# Substitutions in an antibody Fv against a winged helix-turn-helix regulator

The target was a winged helix-turn-helix transcriptional regulator from Candidatus Limadaptatus.

Target sequence: MEEKKFISICKALGDNNRMKIVKMLKKGSLCANDILKHLDCSQPTLSYHMKLLVESGIVRSRKQGLWTFYTVDRRVADNFAAHIVNVCTPAEELAKDADPAK

Starting Fv, with heavy and light chains each numbered sequentially: VH: EVQLLESGGGLVQPGGSLRLSCAASGFTFSDRKMDWVRQAPGKGLEWVSGITKDGSNTVYADSVKGRFTISRDNSKNTLYLQMNSLRAEDTAVYYCTRGSIQDTFIMEVWGQGTTVTVSS VL: DIQMTQSPSSLSASVGDRVTITCQASQDINYYLNWYQQKPGKAPKLLIYDADYLQTGVPSRFSGSGSGTDFTFTISSLQPEDIATYYCQQDKEPPFTFGGGTKVEIK

The two are predicted to dock like this:
């Protein structure tokens, strides 16, 4: 994962409301009205949060009619989790893992 | 066990009407997007219509707009397709599909289908 | 509408052969691409979603790849039970269009 993208995702998830939103999306794709039912904020405030999540790439948006649906991008989430493990792994251990690829 | 069971197919004359039903069991029906997909004899798959989990948003293929109406009754765990002004080209096996929990737009589960034949 | 062009329309291969099917979208669909298997007289079954994620319970000999407009479906070692028609399908936007299908047969 590119470092700039990784940092962008960290910034997007580094908020209590945005973490709550991402946790809600574990139940499937949701539209804004679904999210507002469980979040104590205004619709403009939610739109701001969704913009940050979508711009980071951790959340995808899809239109059907007049509605926008949000889904966690599983590919981005998996790569993000792997990158955290890599960042936190001692350099000596990373060197061992890099050599076995033969 | 997750099951989708379509019914209501049959033989109908051009210009006629049929109502298809899809009975759902083994999951929380009100949490899932549902779609109808059809397959003409010897042909490929054609998406027909989709409906959101609460029924508030519906979409249709151009070939069926104005003639078909998708609906759902979440208290009965049943999806419907009202088909009006039927044409010979509507002859197909009709499948109902259920969205995935990971991404509700992915057609994860399919019923066995019900056959509609439009013929004079 | 997003058109999905699938190739070939049919193929024959021997048991154990590597089988490759391609799918091309008329516009960028990112990773919004699914693959289905339909055995004769049966309903379609989802094999692969989001271009390359294997559906639960699907054997690992099935795989997908690609993004944007060009996608590939592969059976690494064809088995007798893989006789079916295979369809790609985009779920980026309605109408959620399918490819024309690829009929796979055993020689």
């Amino acid at each position: 994962m590119e470092e700039k993208k990784f940092i962008s995702i960290c910034k997007a998830l580094g908020d209590n409301n945005r973490m709550k939103i991402v946790k809600m999306l574990k139940k499937g794709s949701l539209c804004a009205n679904d999210i507002l039912k469980h979040l104590d904020c205004s619709q403009p405030t939610l739109s701001y949060h969704m913009k940050l999540l979508v711009e980071s790439g951790i959340v995808r948006s899809r239109k059907q009619g007049l509605w926008t649906f949000y889904t966690v991008d599983r590919r981005v989430a998996d790569n993000f989790a792997a990158h955290i493990v890599n960042v936190c792994t001692p350099a000596e251990e990373l060197a061992k893992d890099a050599d076995p690829a033969k | 066990e997750v099951q989708l069971l379509e019914s209501g197919g049959g033989l109908v004359q051009p210009g006629g009407s049929l109502r298809l039903s899809c009975a759902a069991s083994g999951f929380t029906f009100s949490d899932r997007k549902m779609d109808w997909v059809r397959q003409a004899p010897g042909k490929g798959l054609e998406w027909v219509s989709g409906i959101t989990k609460d029924g508030s948003n519906t979409v249709y293929a151009d070939s069926v707009k104005g003639r078909f109406t998708i609906s759902r009754d979440n208290s009965k765990n049943t999806l419907y397709l009202q088909m009006n002004s039927l044409r010979a080209e509507d002859t197909a096996v009709y499948y109902c599909t259920r969205g995935s929990i990971q991404d509700t737009f992915i057609m994860e589960v399919w019923g066995q289908g019900t056959t509609v034949t439009v013929s004079s | 509408d997003i058109q999905m062009t699938q190739s070939p329309s049919s193929l024959s291969a021997s048991v154990g052969d590597r089988v490759t099917i391609t799918c091309q979208a008329s516009q960028d669909i990112n990773y919004y691409l699914n693959w289905y298997q339909q055995k004769p007289g049966k309903a379609p079954k989802l094999l692969i979603y989001d271009a390359d994620y294997l559906q639960t319970g699907v054997p690992s000999r099935f795989s997908g790849s690609g993004s944007g407009t060009d996608f590939t479906f592969t059976i690494s070692s064809l088995q007798p039970e893989d006789i079916a028609t295979y369809y790609c399908q985009q779920d980026k936007e309605p109408p959620f269009t399918f490819g024309g299908g690829t009929k796979v047969e055993i020689k």

All structures and binding effects described here were computed, not measured.

## Light D50->V and light D91->Q

The first mutant removed two negative charges. Light D50 had formed a salt bridge with target R60 and a backbone hydrogen bond to R75, while light D91 made both kinds of contact with target R62.

The prediction marked this as probably a far worse binder, and no reliable pose emerged. Losing partners for two arginines was a plausible cause. The starting design remained the current lead.

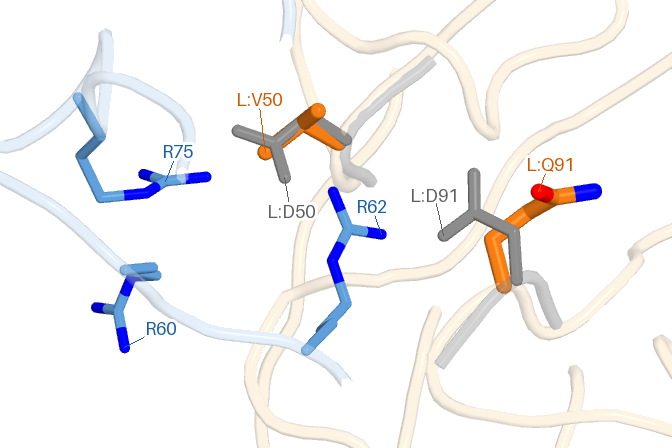
Light D50->V and D91->Q beside target R60, R62 and R75, with old side chains gray, new ones orange and target residues blue. In every panel, a dashed line is a polar contact in that particular model; the description keeps to bonds found in a majority of the models.

## Heavy Q102->R and heavy M107->L

The binder was altered at heavy Q102, which had grazed target G28 and T71, and at heavy M107, which had no lasting target contact. Its predicted grip stayed about as it was.

Heavy R102 packed against target R74, perhaps with charge repulsion offsetting the added contact, and heavy L107 remained uninvolved. Neither substitution was kept.

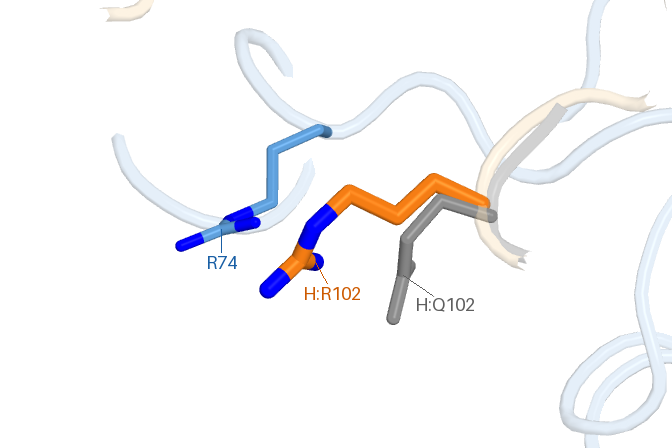
Heavy Q102->R beside target R74.

## Heavy V59->A and light Y53->I

Heavy V59 had rested against target Q64. Light Y53 had lain against target R74 and R75 and hydrogen-bonded to D78. Once both were shortened, binding was expected to decrease sharply relative to the current lead.

The mutant could not be placed with confidence. Isoleucine lacks tyrosine's flat ring and hydroxyl, which may have mattered, though the alanine could also have cost packing.

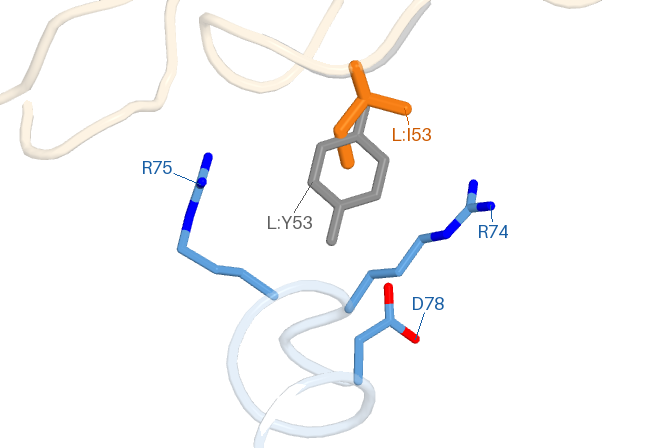
Light Y53->I, overlaid on the earlier design's pose, with target R74, R75 and D78.

## Light Y32->L and light Y53->V

Two tyrosines became aliphatic residues: light Y32, which had packed against target R60 and R62, and light Y53, the partner of target R74, R75 and D78. The predicted verdict on binding was much worse.

There was no trustworthy pose to inspect. Aromatic rings can stack against arginine's flat, charged end, and leucine and valine probably made poor replacements on such an arginine-rich surface.

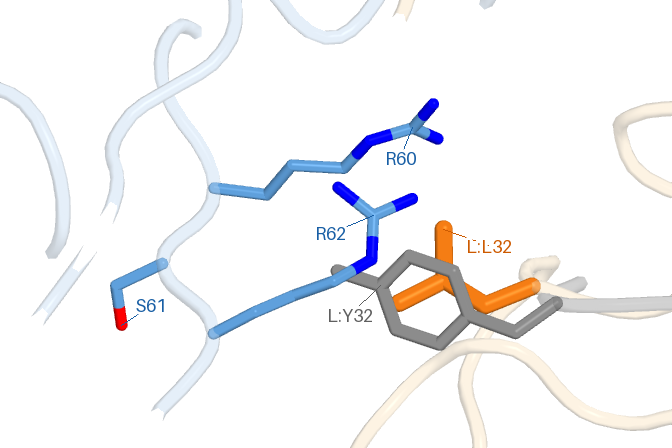
Light Y32->L with target R60, S61 and R62.

## Heavy K53->R and heavy I101->Q

Heavy K53 had only brushed target L30, and heavy I101 had skimmed target K26, K27 and G28. With arginine and glutamine in their places, predicted binding improved.

Heavy Q101 packed against target K27, and its backbone hydrogen-bonded to that of target G28. Heavy R53 made only glancing contact with target L30 and D34. A closer fit at heavy 101 seemed the likelier explanation, but neither substitution was tested alone. Both were carried forward in the new lead.

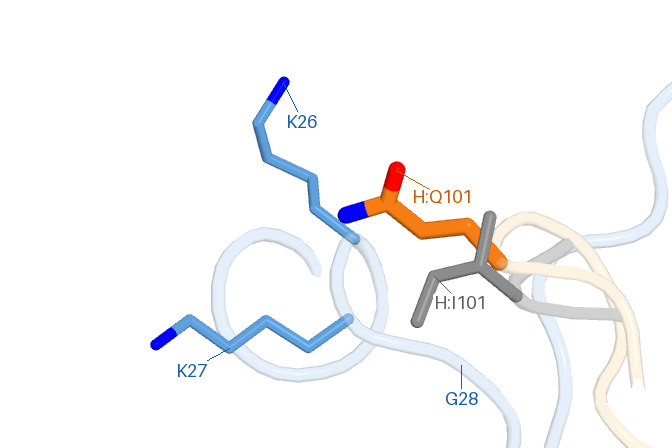
Heavy I101->Q with target K26, K27 and G28.

## Light Y32->T and light Y49->P

In the current lead, light Y32 leaned on target R60, and the framework residue light Y49 hydrogen-bonded to target R74. The computed consequence of replacing them was a loss in binding.

Light T32 still reached target R60, but light P49 had no stable contact. Elsewhere, light P94 gained packing against target Q64, light D50 came near the like-charged target D73, and heavy Q101 lost its hold on target K27 and G28. The disturbance apparently spread across both chains.

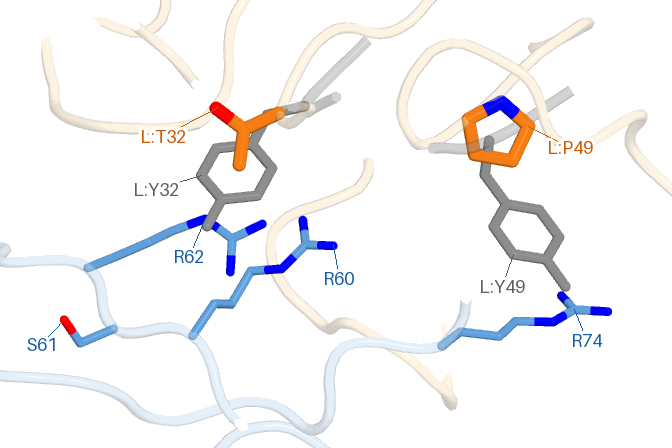
Light Y32->T and Y49->P with target R60, S61, R62 and R74.

## Heavy D31->Q and heavy F105->L

Heavy D31 had scarcely reached target K27, whereas heavy F105 had nestled among target S29, R62, Q64 and F69. Replacing them gave what was probably, by prediction, a much weaker binder.

No dependable pose was found. Leucine may have been unable to fill the space occupied by the ring, although the glutamine could not be ruled out as a cause.

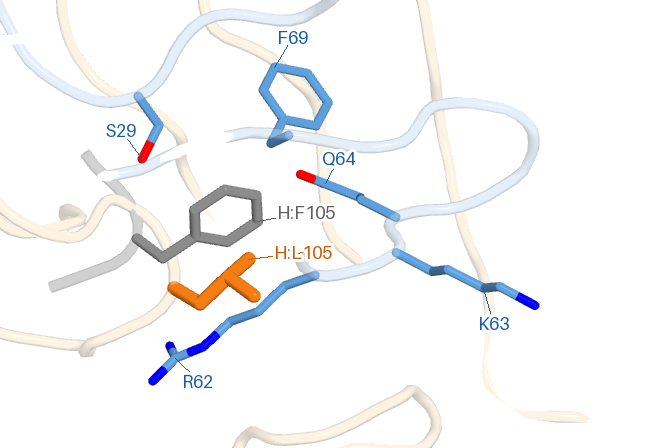
Heavy F105->L with target S29, R62, K63, Q64 and F69.

## Heavy K33->P and light D91->R

The binder received proline at heavy K33, which had lightly touched target Q64, and arginine at light D91, the salt-bridge partner of target R62. Its modelled grip was thereby greatly loosened.

The bound arrangement was uncertain. The charge reversal probably set one arginine against another, and proline may have strained the first heavy-chain loop.

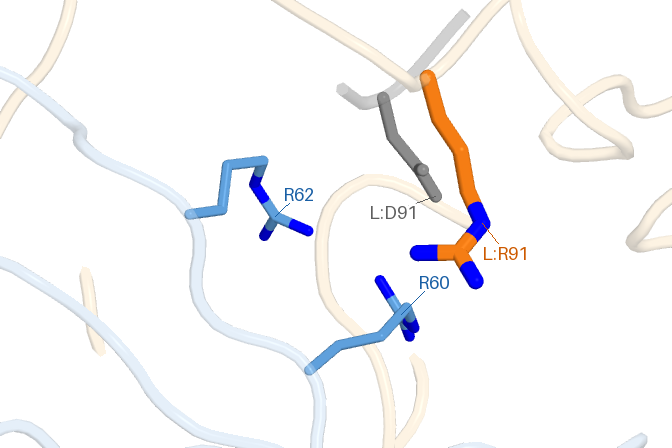
Light D91->R with target R60 and R62.

## Heavy D31->R and heavy T52->Y

Heavy D31 had sat at the fringe of target K27, and heavy T52 had packed against target F69. Once both were enlarged, binding was expected to fall far below that of the current lead.

Without a convincing pose, the reason stayed open. Tyrosine might have crowded a space suited to threonine, or arginine might have been repelled by the target's lysine.

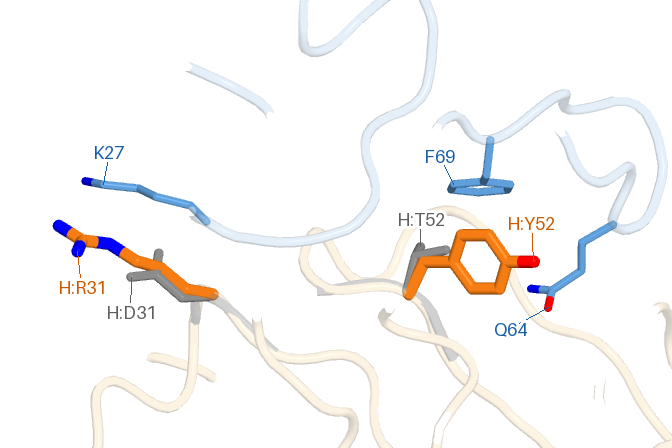
Heavy T52->Y and D31->R, overlaid on the earlier design's pose, with target K27, Q64 and F69.

## Light Y31->K and light Y53->N

Both of these tyrosines had packed against target R75, and light Y53 also contacted target R74 and D78. For their replacement by lysine and asparagine, the computed verdict was a severe worsening.

The mutant found no reliable placement. Two rings had gone from around target R75 and a positive charge had arrived, a combination that likely suited this basic patch poorly.

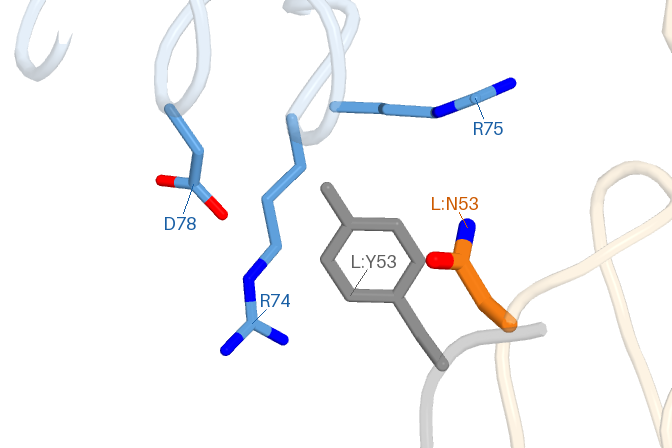
Light Y53->N with target R74, R75 and D78.

## Heavy Q101->D and heavy T104->H

Heavy Q101 had packed against target K27 and bonded to the backbone of G28. Heavy T104 had held target S29 through packing and a backbone hydrogen bond. With aspartate and histidine, predicted binding held roughly steady.

Heavy D101 kept the backbone bond but lost the packing. Heavy H104 retained the threonine's contacts, added packing against target G28, and hydrogen-bonded to the backbones of target K27 and S29. Gains and losses may have cancelled, and the current lead was unchanged.

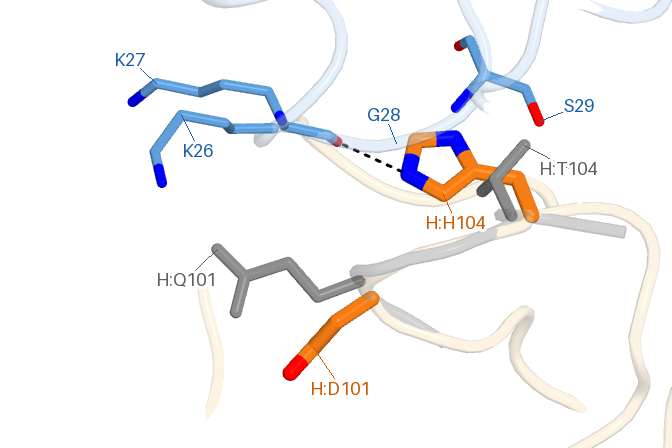
Heavy T104->H and Q101->D with target K26, K27, G28 and S29.

## Heavy R53->L and heavy D54->R

Heavy R53 had made faint contact with target L30 and D34, while heavy D54 sat close to the like charge of target D34. The predicted consequence of the two substitutions for complex formation was a large loss.

No credible pose resulted. The earlier contacts did not explain this, since reversing the charge near target D34 might have been expected to help.

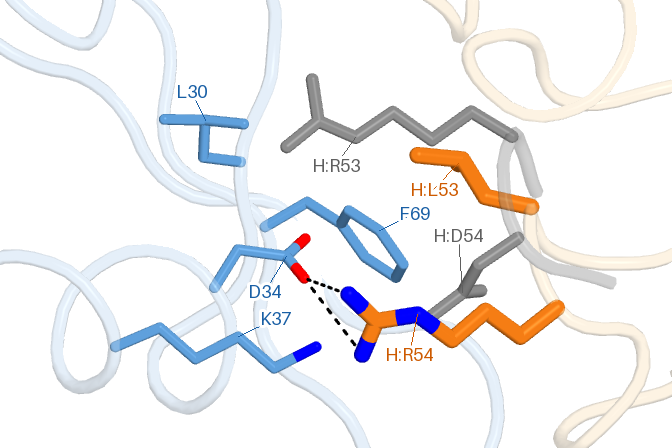
Heavy D54->R and R53->L with target L30, D34, K37 and F69.

## Heavy Q102->Y, heavy T104->P, light D91->N and light P94->F

Heavy Q102 had grazed target T71 and R74, and heavy T104 had held target S29. Light D91 had its salt bridge and backbone bond to target R62, and light P94 just reached target K63 and Q64. The prediction marked this mutant as probably a far better binder.

Heavy Y102 packed against target T71 and R74, bonding through its own backbone to the former and to the backbone of the latter. Heavy P104 met target F69, and light F94 packed against target Q64. Light N91 kept the backbone bond to target R62 without the salt bridge. Nearby, heavy T52 moved from target F69 to Q64 and W67, and heavy D54 gained packing on that tryptophan as heavy S56 and N57 lost theirs.

The new aromatic rings plausibly filled loosely occupied space, and proline may have stiffened the third heavy-chain loop, but the credit could not be divided. All four substitutions entered the current lead.

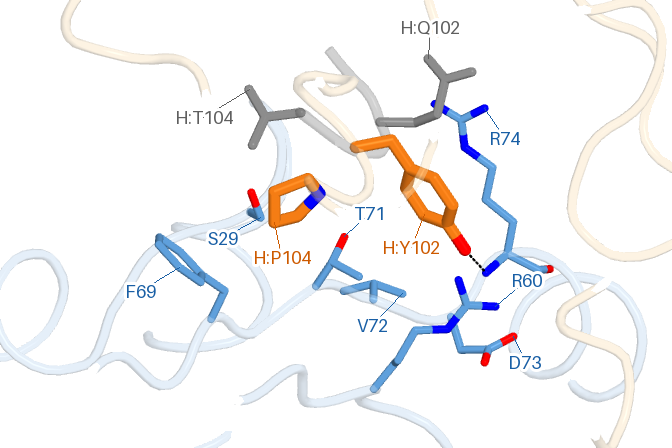
Heavy Q102->Y and T104->P with target S29, R60, F69, T71, V72, D73 and R74.

## Heavy S56->N and light Y32->Q

The binder was changed at heavy S56, which had hydrogen-bonded to target W67, and light Y32, which had rested on target R60. Its predicted grip loosened.

Light Q32 still packed against that arginine, but heavy N56 only brushed target N33, K37 and W67. The pose shifted, adding contacts with target K27, L30 and F69 while pulling heavy T52 and D54 off target W67. Weaker contact with the tryptophan, or the missing tyrosine ring, may have been responsible.

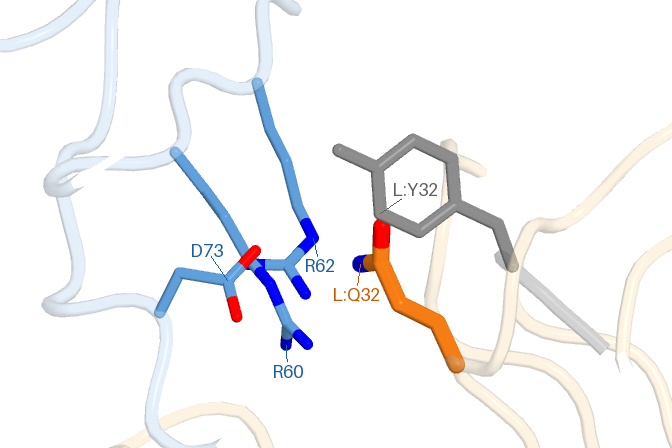
Light Y32->Q with target R60, R62 and D73.

## Heavy Y102->L and heavy F105->A

Heavy Y102 had packed and hydrogen-bonded with target T71 and R74, and heavy F105 had pressed against target R62. Once both rings were removed, binding was expected to drop steeply relative to the current lead.

The complex could not be modelled with confidence. The third heavy-chain loop had probably lost too much of its packing surface.

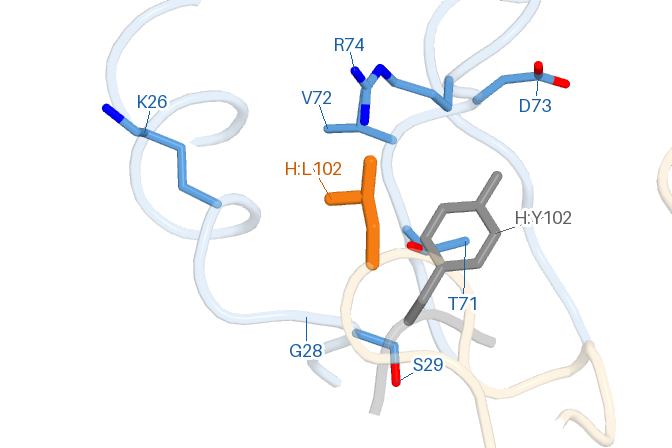
Heavy Y102->L with target K26, G28, S29, T71, V72, D73 and R74.

## Heavy K33->R, heavy I51->V, heavy Y102->V and light Y31->F

Heavy K33 and I51 had been marginal neighbours of target Q64, and heavy Y102 had engaged target T71 and R74. Light Y31 had packed against target D73 and R75, hydrogen-bonding to the aspartate. The predicted binding verdict was far worse.

Heavy R33 gained a hydrogen bond to target Q64, and heavy V51 stayed marginal. Heavy V102 kept only its backbone bond to target T71, while light F31 packed against target R60 and R75 but lost D73. The missing ring and hydroxyl contacts likely outweighed the new bond.

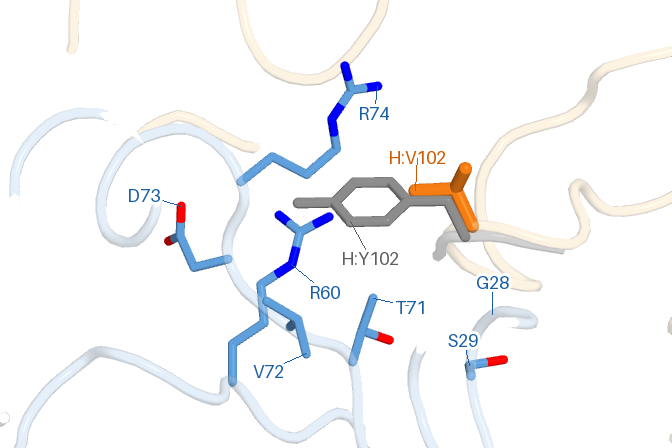
Heavy Y102->V with target G28, S29, R60, T71, V72, D73 and R74.

## Heavy S56->F, heavy Q101->W, heavy D103->W and light Y31->Q

Heavy S56 had bonded to target W67, and heavy Q101 to target S29 through its backbone. Heavy D103 had formed salt bridges with target R60 and R62, and light Y31 had contacted target D73 and R75. With all four replaced, predicted binding weakened greatly.

Heavy W103 spread across target R60 to R62 and F69 to T71, heavy W101 added packing against target K27 and G28, and light Q31 bonded to target R75. However, heavy F56 made no lasting contact, and heavy N57 and V59 lost contacts with target Q64. Extra bulk apparently could not make up for the lost salt bridges and hydrogen bonds.

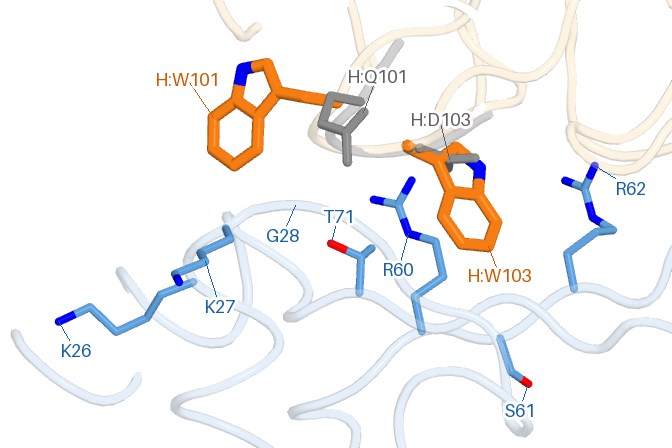
Heavy D103->W and Q101->W with target K26, K27, G28, R60, S61, R62 and T71.

## The final design

The best design carried heavy K53->R, I101->Q, Q102->Y and T104->P, together with light D91->N and P94->F. It was predicted to bind far better than the start, through a confidently modelled interface.

Final sequence: VH: EVQLLESGGGLVQPGGSLRLSCAASGFTFSDRKMDWVRQAPGKGLEWVSGITRDGSNTVYADSVKGRFTISRDNSKNTLYLQMNSLRAEDTAVYYCTRGSQYDPFIMEVWGQGTTVTVSS VL: DIQMTQSPSSLSASVGDRVTITCQASQDINYYLNWYQQKPGKAPKLLIYDADYLQTGVPSRFSGSGSGTDFTFTISSLQPEDIATYYCQQNKEFPFTFGGGTKVEIK

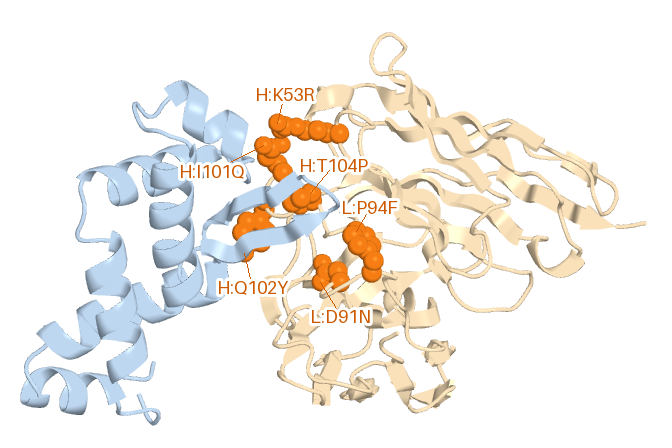
The final complex, with the target pale blue, the binder pale orange and side chains that differ from the start as orange spheres.

## What the predictions favored

The predictions favored acids and aromatic rings around the target's arginines. Heavy D103 paired with target R60 and R62, light D50 with target R60, and light D52 with target R75. Light Y31, Y32, Y49 and Y53 and heavy Y102 and F105 supplied packing or hydrogen bonds across the same basic surface. At light 91, a neutral asparagine that preserved the backbone bond was acceptable.

Around target Q64, W67 and F69, the favored design used small polar side chains at heavy 52, 54, 56 and 57, with nonpolar packing from heavy V59, heavy P104 and light F94. Heavy Q101 held target S29 through its backbone, and heavy R53 formed a salt bridge with target D34.

The predictions argued against replacing the interface rings with non-aromatic residues, putting positive charge at light 91 or heavy 54, and adding bulk at heavy 52, 56 or 103. Because every mutant combined substitutions, these preferences were inferred from groups of changes. Overall, the predictions favored filling loose contacts while preserving the aromatic rings and the acids facing target R60.